Mutating a nanobody against a T9SS type A sorting domain-containing protein

The target is a T9SS type A sorting domain-containing protein from Hymenobacter saemangeumensis, possibly just one domain of it.

Target sequence: AQQARALAGRLQLYPNPATGADVTVALAGLQPQPPIAGQLLDGVGRVVQQLTLRVQGGEARSLLPLQGLPAGVYTLRLLPAEGPVTKRLVRQ

Starting nanobody, numbered sequentially along the chain: EVQLQASGGGLVQAGGSLRLSCAASRSIFDAEFMGWYRQAPGKQRELVASIFRGDNTVYPDSVKGRFAISRDNAENTVYLQMNSLKPEDTAVYYCNTGYEGEEIFWGQGTQVTVSS

The predicted pose of the binder on its target:
Amino acid sequence: AQQARALAGRLQLYPNPATGADVTVALAGLQPQPPIAGQLLDGVGRVVQQLTLRVQGGEARSLLPLQGLPAGVYTLRLLPAEGPVTKRLVRQ
Amino acid sequence: EVQLQASGGGLVQAGGSLRLSCAASRSIFDAEFMGWYRQAPGKQRELVASIFRGDNTVYPDSVKGRFAISRDNAENTVYLQMNSLKPEDTAVYYCNTGYEGEEIFWGQGTQVTVSS
Repeated sequence: AQQARALAGRLQLYPNPATGADVTVALAGLQPQPPIAGQLLDGVGRVVQQLTLRVQGGEARSLLPLQGLPAGVYTLRLLPAEGPVTKRLVRQ
Repeated sequence: EVQLQASGGGLVQAGGSLRLSCAASRSIFDAEFMGWYRQAPGKQRELVASIFRGDNTVYPDSVKGRFAISRDNAENTVYLQMNSLKPEDTAVYYCNTGYEGEEIFWGQGTQVTVSS
């Protein structure tokens, strides 16, 4: 019941705000599982990027390309077996 | 707090269809997501379908094209339509929901058994 909230605290995006071509996505505290699906949504809720993260050693890490995306607020949504986890990303 | 009651499971022949329902004790209008996960004996729980605010849906490749998630806000219910069922779809299916600032709530599950 508490796992998804604790997992949200273990989702990091850096740099945030993002000023470059990509950001690092890092999620910790995972049990072994198949690759995790993820989505980046824009301010109106449209999916603008998809990503897949492999889990190794209890964590998942990937680069999230931002090429071609305008400045704004985005939501990253990841779908591990522990349940959905999200974090805001600010692009400058 | 939210209680979720999943139903609609059962025994079905391969190639058949089932529709699962998940009734929530609280309005789902404001939910960030509703979803279905499944767990077969001896295997880890896996995503089957999620529907998010704004009706964006996500499916793994193993069920894409065969399963469809939908919701009915007036009935506080989320559905999973399962078509072209295969023996490997046999599992206990669990629904979940999450609200902003709150923990994820899980239902008890409903058994789906697909015979060849």

Every structure and effect reported here was computed, not measured.

Mutant 1. The binder took Asn96 to Glu, Tyr99 to Thr and Glu103 to Asp, all in CDR3, and predicted affinity fell relative to the template (the best design so far, here the starting one). Glu103 had packed against target Ala1, Asn96 had only grazed target Pro84, and Tyr99 had no consistent contact. The mutant had no reliable pose, and no single mutation could be blamed.

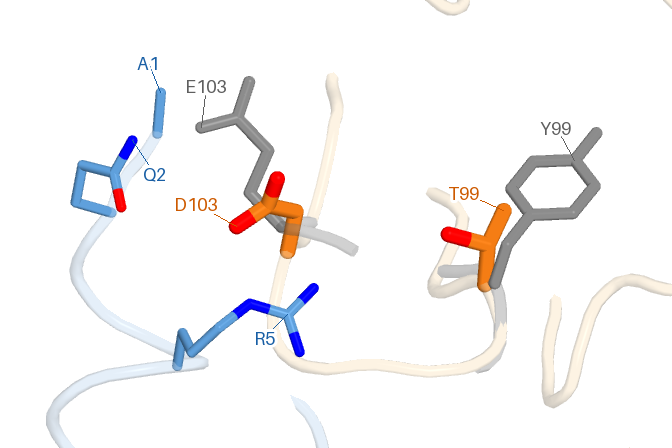
Glu103 to Asp and Tyr99 to Thr, overlaid on the template's pose near target Ala1, Gln2 and Arg5, with old side chains gray, new ones orange and target residues blue. The close-ups each come from a single predicted structure, whose polar contacts are dashed; the text follows the consensus of the predictions, so the two can differ.

Mutant 2. With Ile104 to Phe in CDR3, the binder was predicted to underperform the template. Ile104 had rested against target Ala4 and Gly83, and the new complex could not be modelled with confidence. Such small residues let a partner approach closely, so a rigid aromatic ring may have been too bulky.

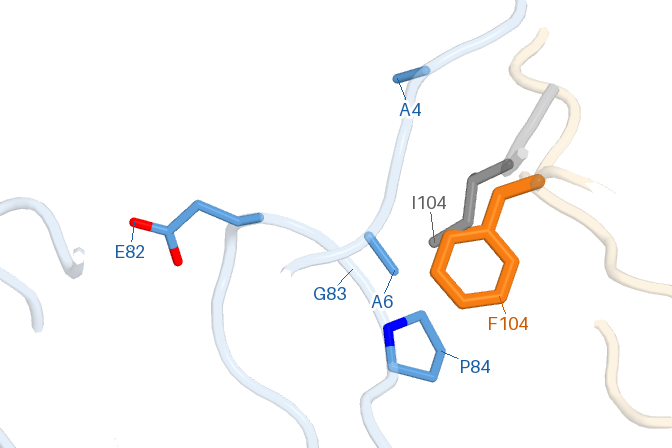
Ile104 to Phe, near target Ala4, Gly83 and Pro84.

Mutant 3. The binder with Asn56 to Leu in CDR2 fell short of the template in predicted binding. Asn56 had hydrogen-bonded to target Arg77. Leucine is similar in size but has no polar group, which may explain why no convincing pose emerged.

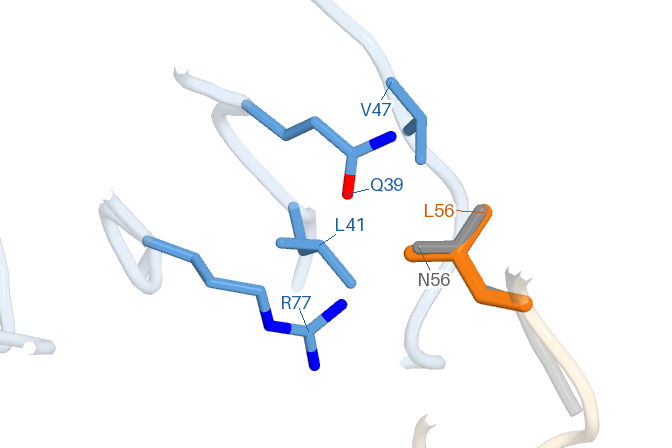
Asn56 to Leu, overlaid on the template's pose near target Val47 and Arg77.

Mutant 4. Under Phe33 to Met in CDR1, plus Glu102 to Tyr and Ile104 to Leu in CDR3, modelled binding was worse. Phe33 had packed on target Pro84 and Ile104 on Ala4 and Gly83, while Glu102 had just brushed Arg5. Reshaping both hydrophobic contacts may have loosened the fit, but the pose was uncertain and the tyrosine could also have contributed.

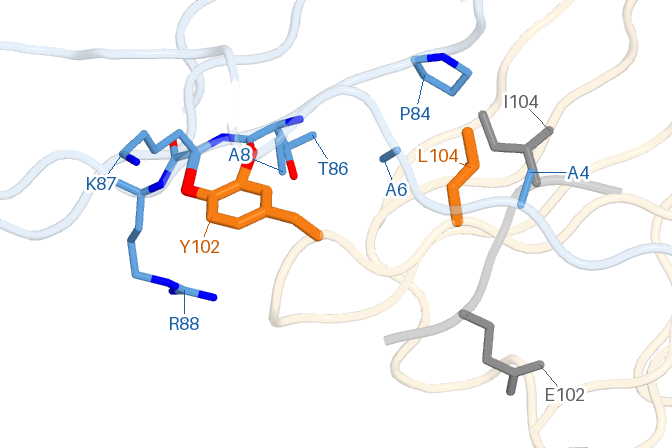
Ile104 to Leu and Glu102 to Tyr, near target Ala4, Pro84 and Thr86.

Mutant 5. Combining Phe33 to Leu with Asn56 to Phe and Val58 to Ser in CDR2 gave poorer predicted binding. The original residues had met target Pro84, Arg77 and Leu79, respectively. The mutant, which found no dependable pose, lacked the amide at 56 and put a small polar side chain where valine had met a leucine. Either might have hurt, as might the change at 33.

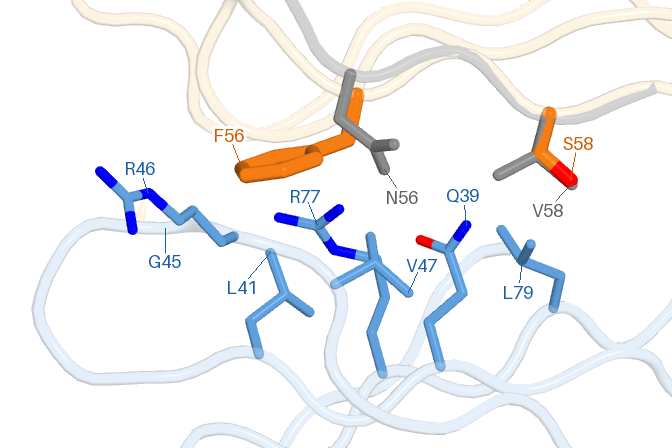
Asn56 to Phe and Val58 to Ser, overlaid on the template's pose near target Arg77 and Leu79.

Mutant 6. Asn56 to Thr on the binder lowered predicted affinity. Threonine can hydrogen-bond, but it is shorter and branches near the backbone, and no trustworthy pose replaced the one linking Asn56 to target Arg77. Together with mutant 3, this suggested that the amide's reach and geometry mattered as well as its polarity.

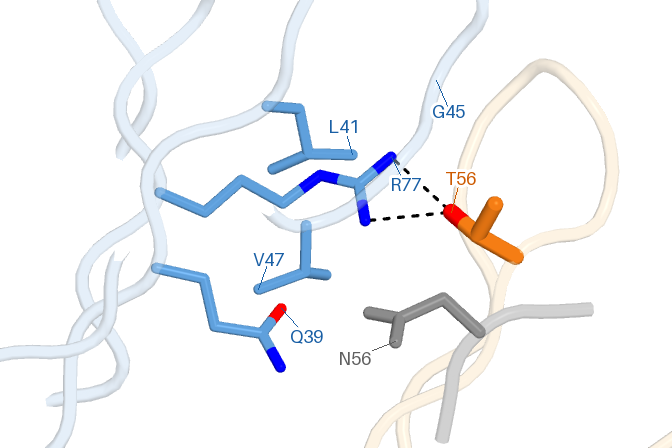
Asn56 to Thr, near target Gly45, Val47 and Arg77.

Mutant 7. With Phe52 to Glu in CDR2, the binder was expected to bind less well than the template. The ring had lain against target Arg77, Leu79 and Pro84. Glutamate could in principle pair with the arginine, but the mutant's placement was unresolved. Presumably it gave up the packing without gaining a well-positioned charge pair.

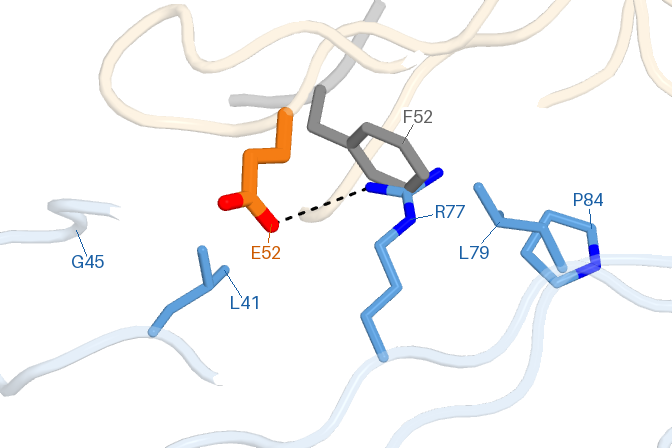
Phe52 to Glu, near target Arg77, Leu79 and Pro84.

Mutant 8. The binder with Phe52 to Arg, Thr57 to Pro and Gly101 to Ser trailed the template in the prediction. Besides the packing of Phe52, the template had a backbone hydrogen bond from Gly101 in CDR3 to target Arg5, and a faint contact from Thr57 in CDR2 to target Gln39. No credible pose was found. Repulsion from target Arg77 was one possible cause, but replacing a glycine or adding a proline can also distort a loop.

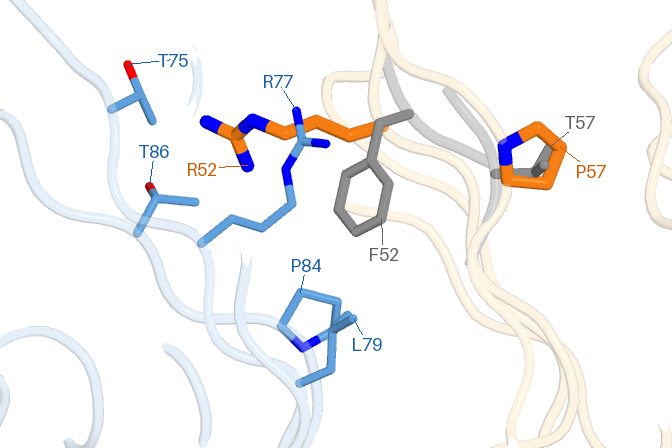
Phe52 to Arg and Thr57 to Pro, overlaid on the template's pose near target Arg77, Leu79 and Pro84.

Mutant 9. Under Phe52 to Asp, predicted binding was better, and this became the template. Asp52 traded the ring's packing for a salt bridge with target Arg77. Binder Ser50 now packed on target Leu79, and Asn56 gained a hydrogen bond to the backbone of target Gly45 and packing on Val47, although Glu103 lost its contact with Ala1. Since glutamate had lowered predicted binding, charge alone was not the explanation. The shorter aspartate probably held its carboxylate at a more suitable distance.

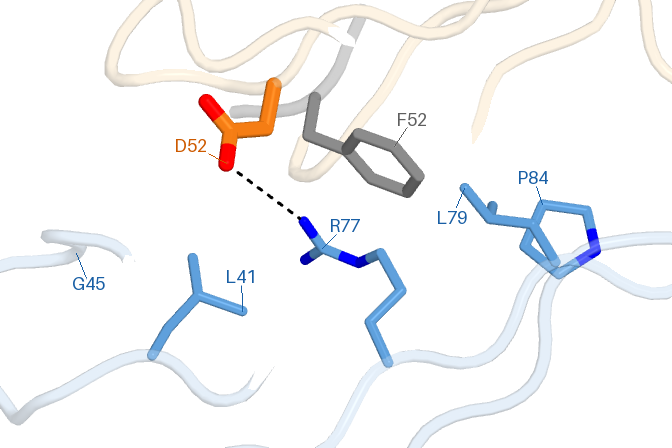
Phe52 to Asp, near target Gly45, Arg77 and Leu79.

Mutant 10. The mutant carrying Phe29 to Val in CDR1, Asp52 back to Phe and Asn56 to Thr showed far poorer predicted binding, with no well-defined pose. Phe29 had made no stable target contact. The other two mutations removed the salt bridge to target Arg77 and the side chain that met Gly45 and Val47, which seemed the likelier cause.

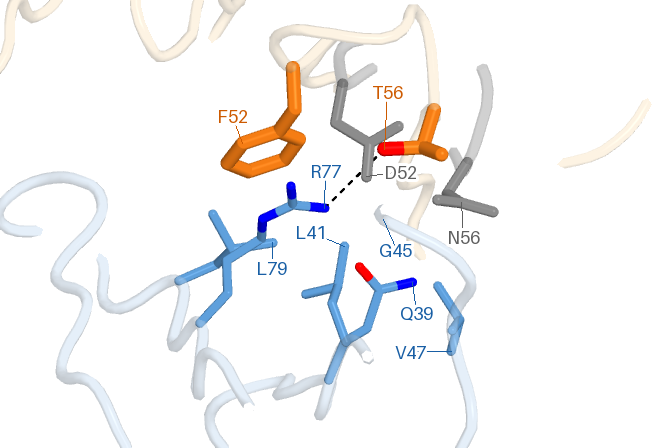
Asn56 to Thr and Asp52 to Phe, near target Gly45, Val47 and Arg77.

Mutant 11. Asp52 to Pro on the binder sharply decreased predicted affinity and left the pose in doubt. Proline cannot form the salt bridge with target Arg77, and it restricts the backbone, so it may also have bent CDR2 away from its other contacts.

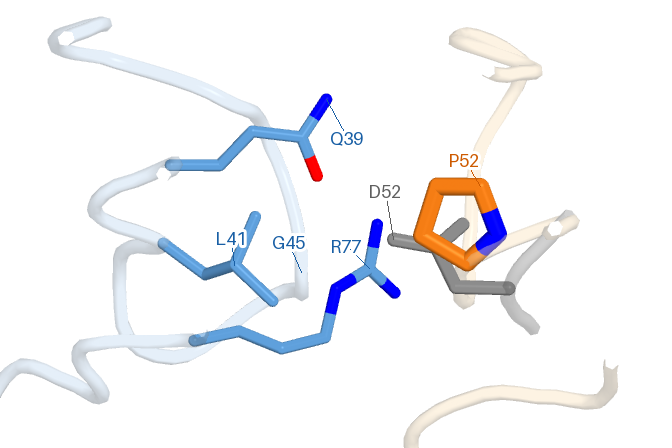
Asp52 to Pro, near target Gly45 and Arg77.

Mutant 12. With Phe33 to His in place, the binder roughly matched the template in predicted binding. His33 kept the packing on target Pro84 and added Arg77, while binder Glu100 formed a salt bridge with target Arg88. The extra contacts brought no clear benefit, and the template kept Phe33.

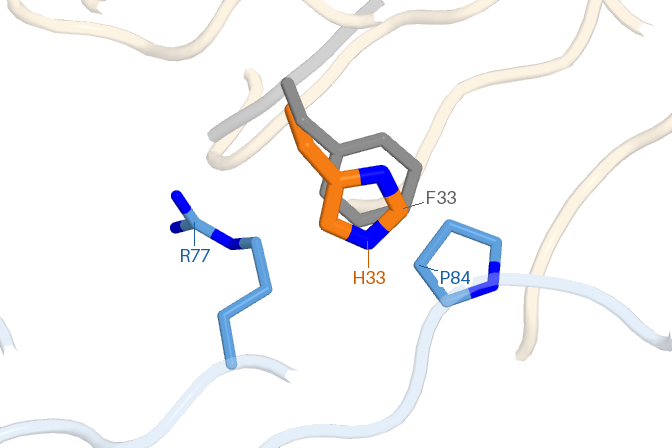
Phe33 to His, near target Arg77 and Pro84.

Mutant 13. The binder with Glu103 to Gln was predicted to bind about as well as the template. Both side chains only skimmed target Arg5, so the charge seemed dispensable. Binder Glu32 gained a backbone hydrogen bond to target Arg77, and the bridge from Glu100 to Arg88 appeared again. The mutation was not kept.

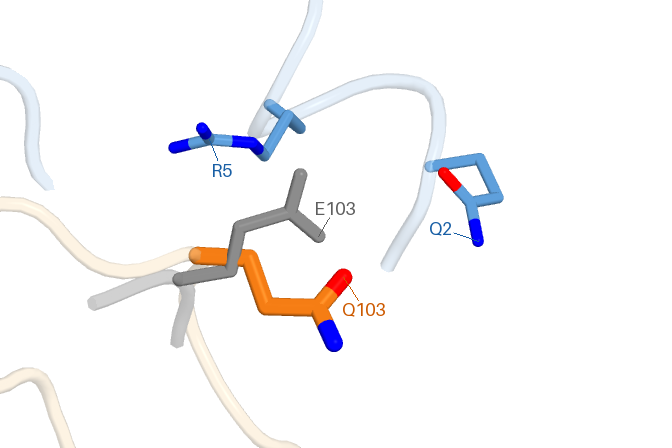
Glu103 to Gln, near target Gln2 and Arg5.

Mutant 14. Under Phe33 to Ile, modelled binding was far better, making this the new template. Ile33 packed on target Arg77 as well as Pro84, and Asp52 added packing on Arg77, while Ser50 lost its contact with Leu79. Histidine had reached the same two residues without a gain, so the contacts alone did not explain the result. A compact, branched hydrophobe may have fitted more snugly than either ring. Methionine and leucine had only been tried alongside other mutations, before Asp52 was present.

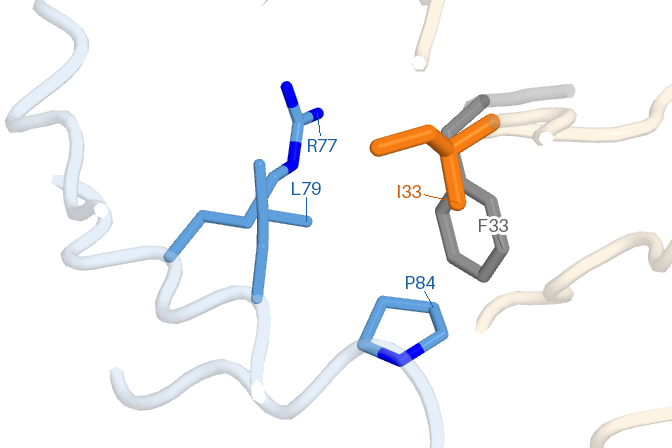
Phe33 to Ile, near target Arg77, Leu79 and Pro84.

Mutant 15. The mutant with Asn96 to Gln, Glu102 to Asp and Phe105 to Leu, all in CDR3, showed better predicted binding, and all three were carried forward. Gln96 packed on target Pro84, which the shorter asparagine had hardly reached. Glu102 had only grazed target Ala6, whereas Asp102 lay against the strand residues Val85 and Thr86 and hydrogen-bonded to both the backbone and side chain of Thr86. Leu105 kept the packing on target Gln3, and binder Val2 gained a main-chain hydrogen bond with target Ala1. Asp102 changed its contacts most, but its contribution was not isolated.

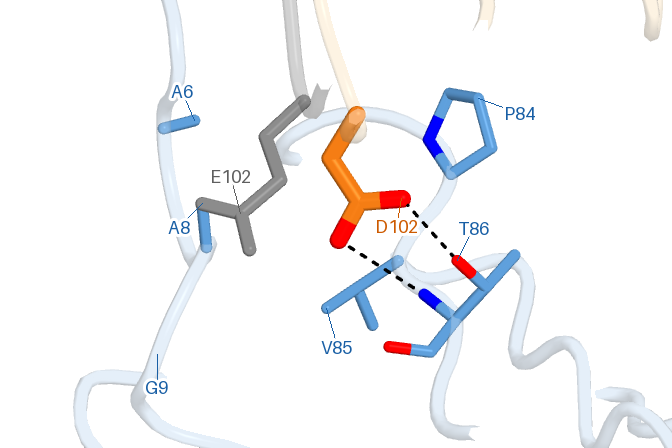
Glu102 to Asp, near target Ala6, Val85 and Thr86.

Mutant 16. Thr57 to Gln on the binder left predicted affinity about level with the template, which was retained. Threonine had made marginal contact with target Gln39 and glutamine made no lasting contact, so this side chain probably contributed little.

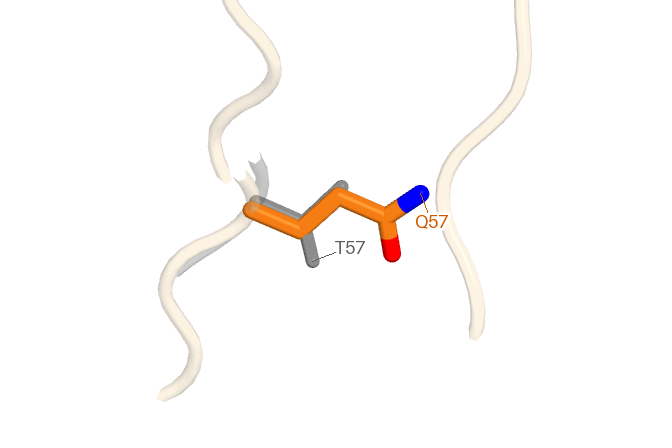
Thr57 to Gln, with no target residue close enough to be drawn.

The best design was mutant 15, carrying Phe33 to Ile, Phe52 to Asp, Asn96 to Gln, Glu102 to Asp and Phe105 to Leu. Its interface was modelled with confidence, and its predicted binding was far better than that of the starting nanobody.

Final sequence: EVQLQASGGGLVQAGGSLRLSCAASRSIFDAEIMGWYRQAPGKQRELVASIDRGDNTVYPDSVKGRFAISRDNAENTVYLQMNSLKPEDTAVYYCQTGYEGDEILWGQGTQVTVSS

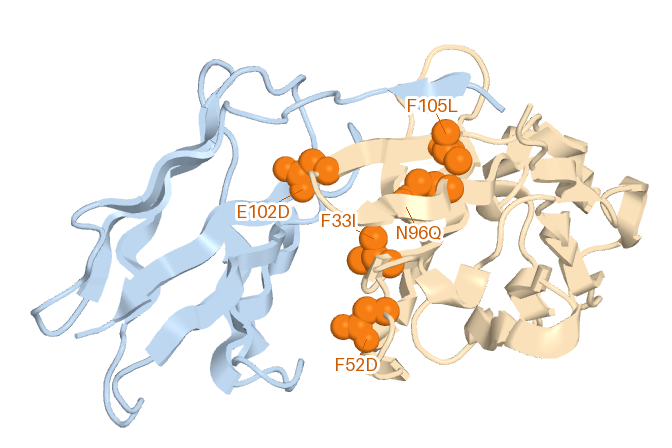
The whole final complex, with the target pale blue, the binder pale orange and side chains that differ from the start as orange spheres.

The predictions favored a binder built around target Arg77 and Pro84: a short acidic side chain, Asp52, to pair with the arginine, and a branched hydrophobe, Ile33, to pack on both. They also favored the amide of Asn56 beside target Gly45 and Val47. Binder Leu47 and Val58 covered target Leu79, and Ile104 fitted against Gly83 and Pro84.

In CDR3, the favored combination placed Gln96 on target Pro84, Asp102 at Thr86 and Leu105 on Gln3. Backbone hydrogen bonds from binder Val2, Gly101, Ile104 and Trp106 held the target's N-terminal stretch. Positions 57 and 103 tolerated glutamine without a predicted gain. The clearest things to avoid, according to the predictions, were glutamate or proline at 52, leucine or threonine at 56, and phenylalanine at 104.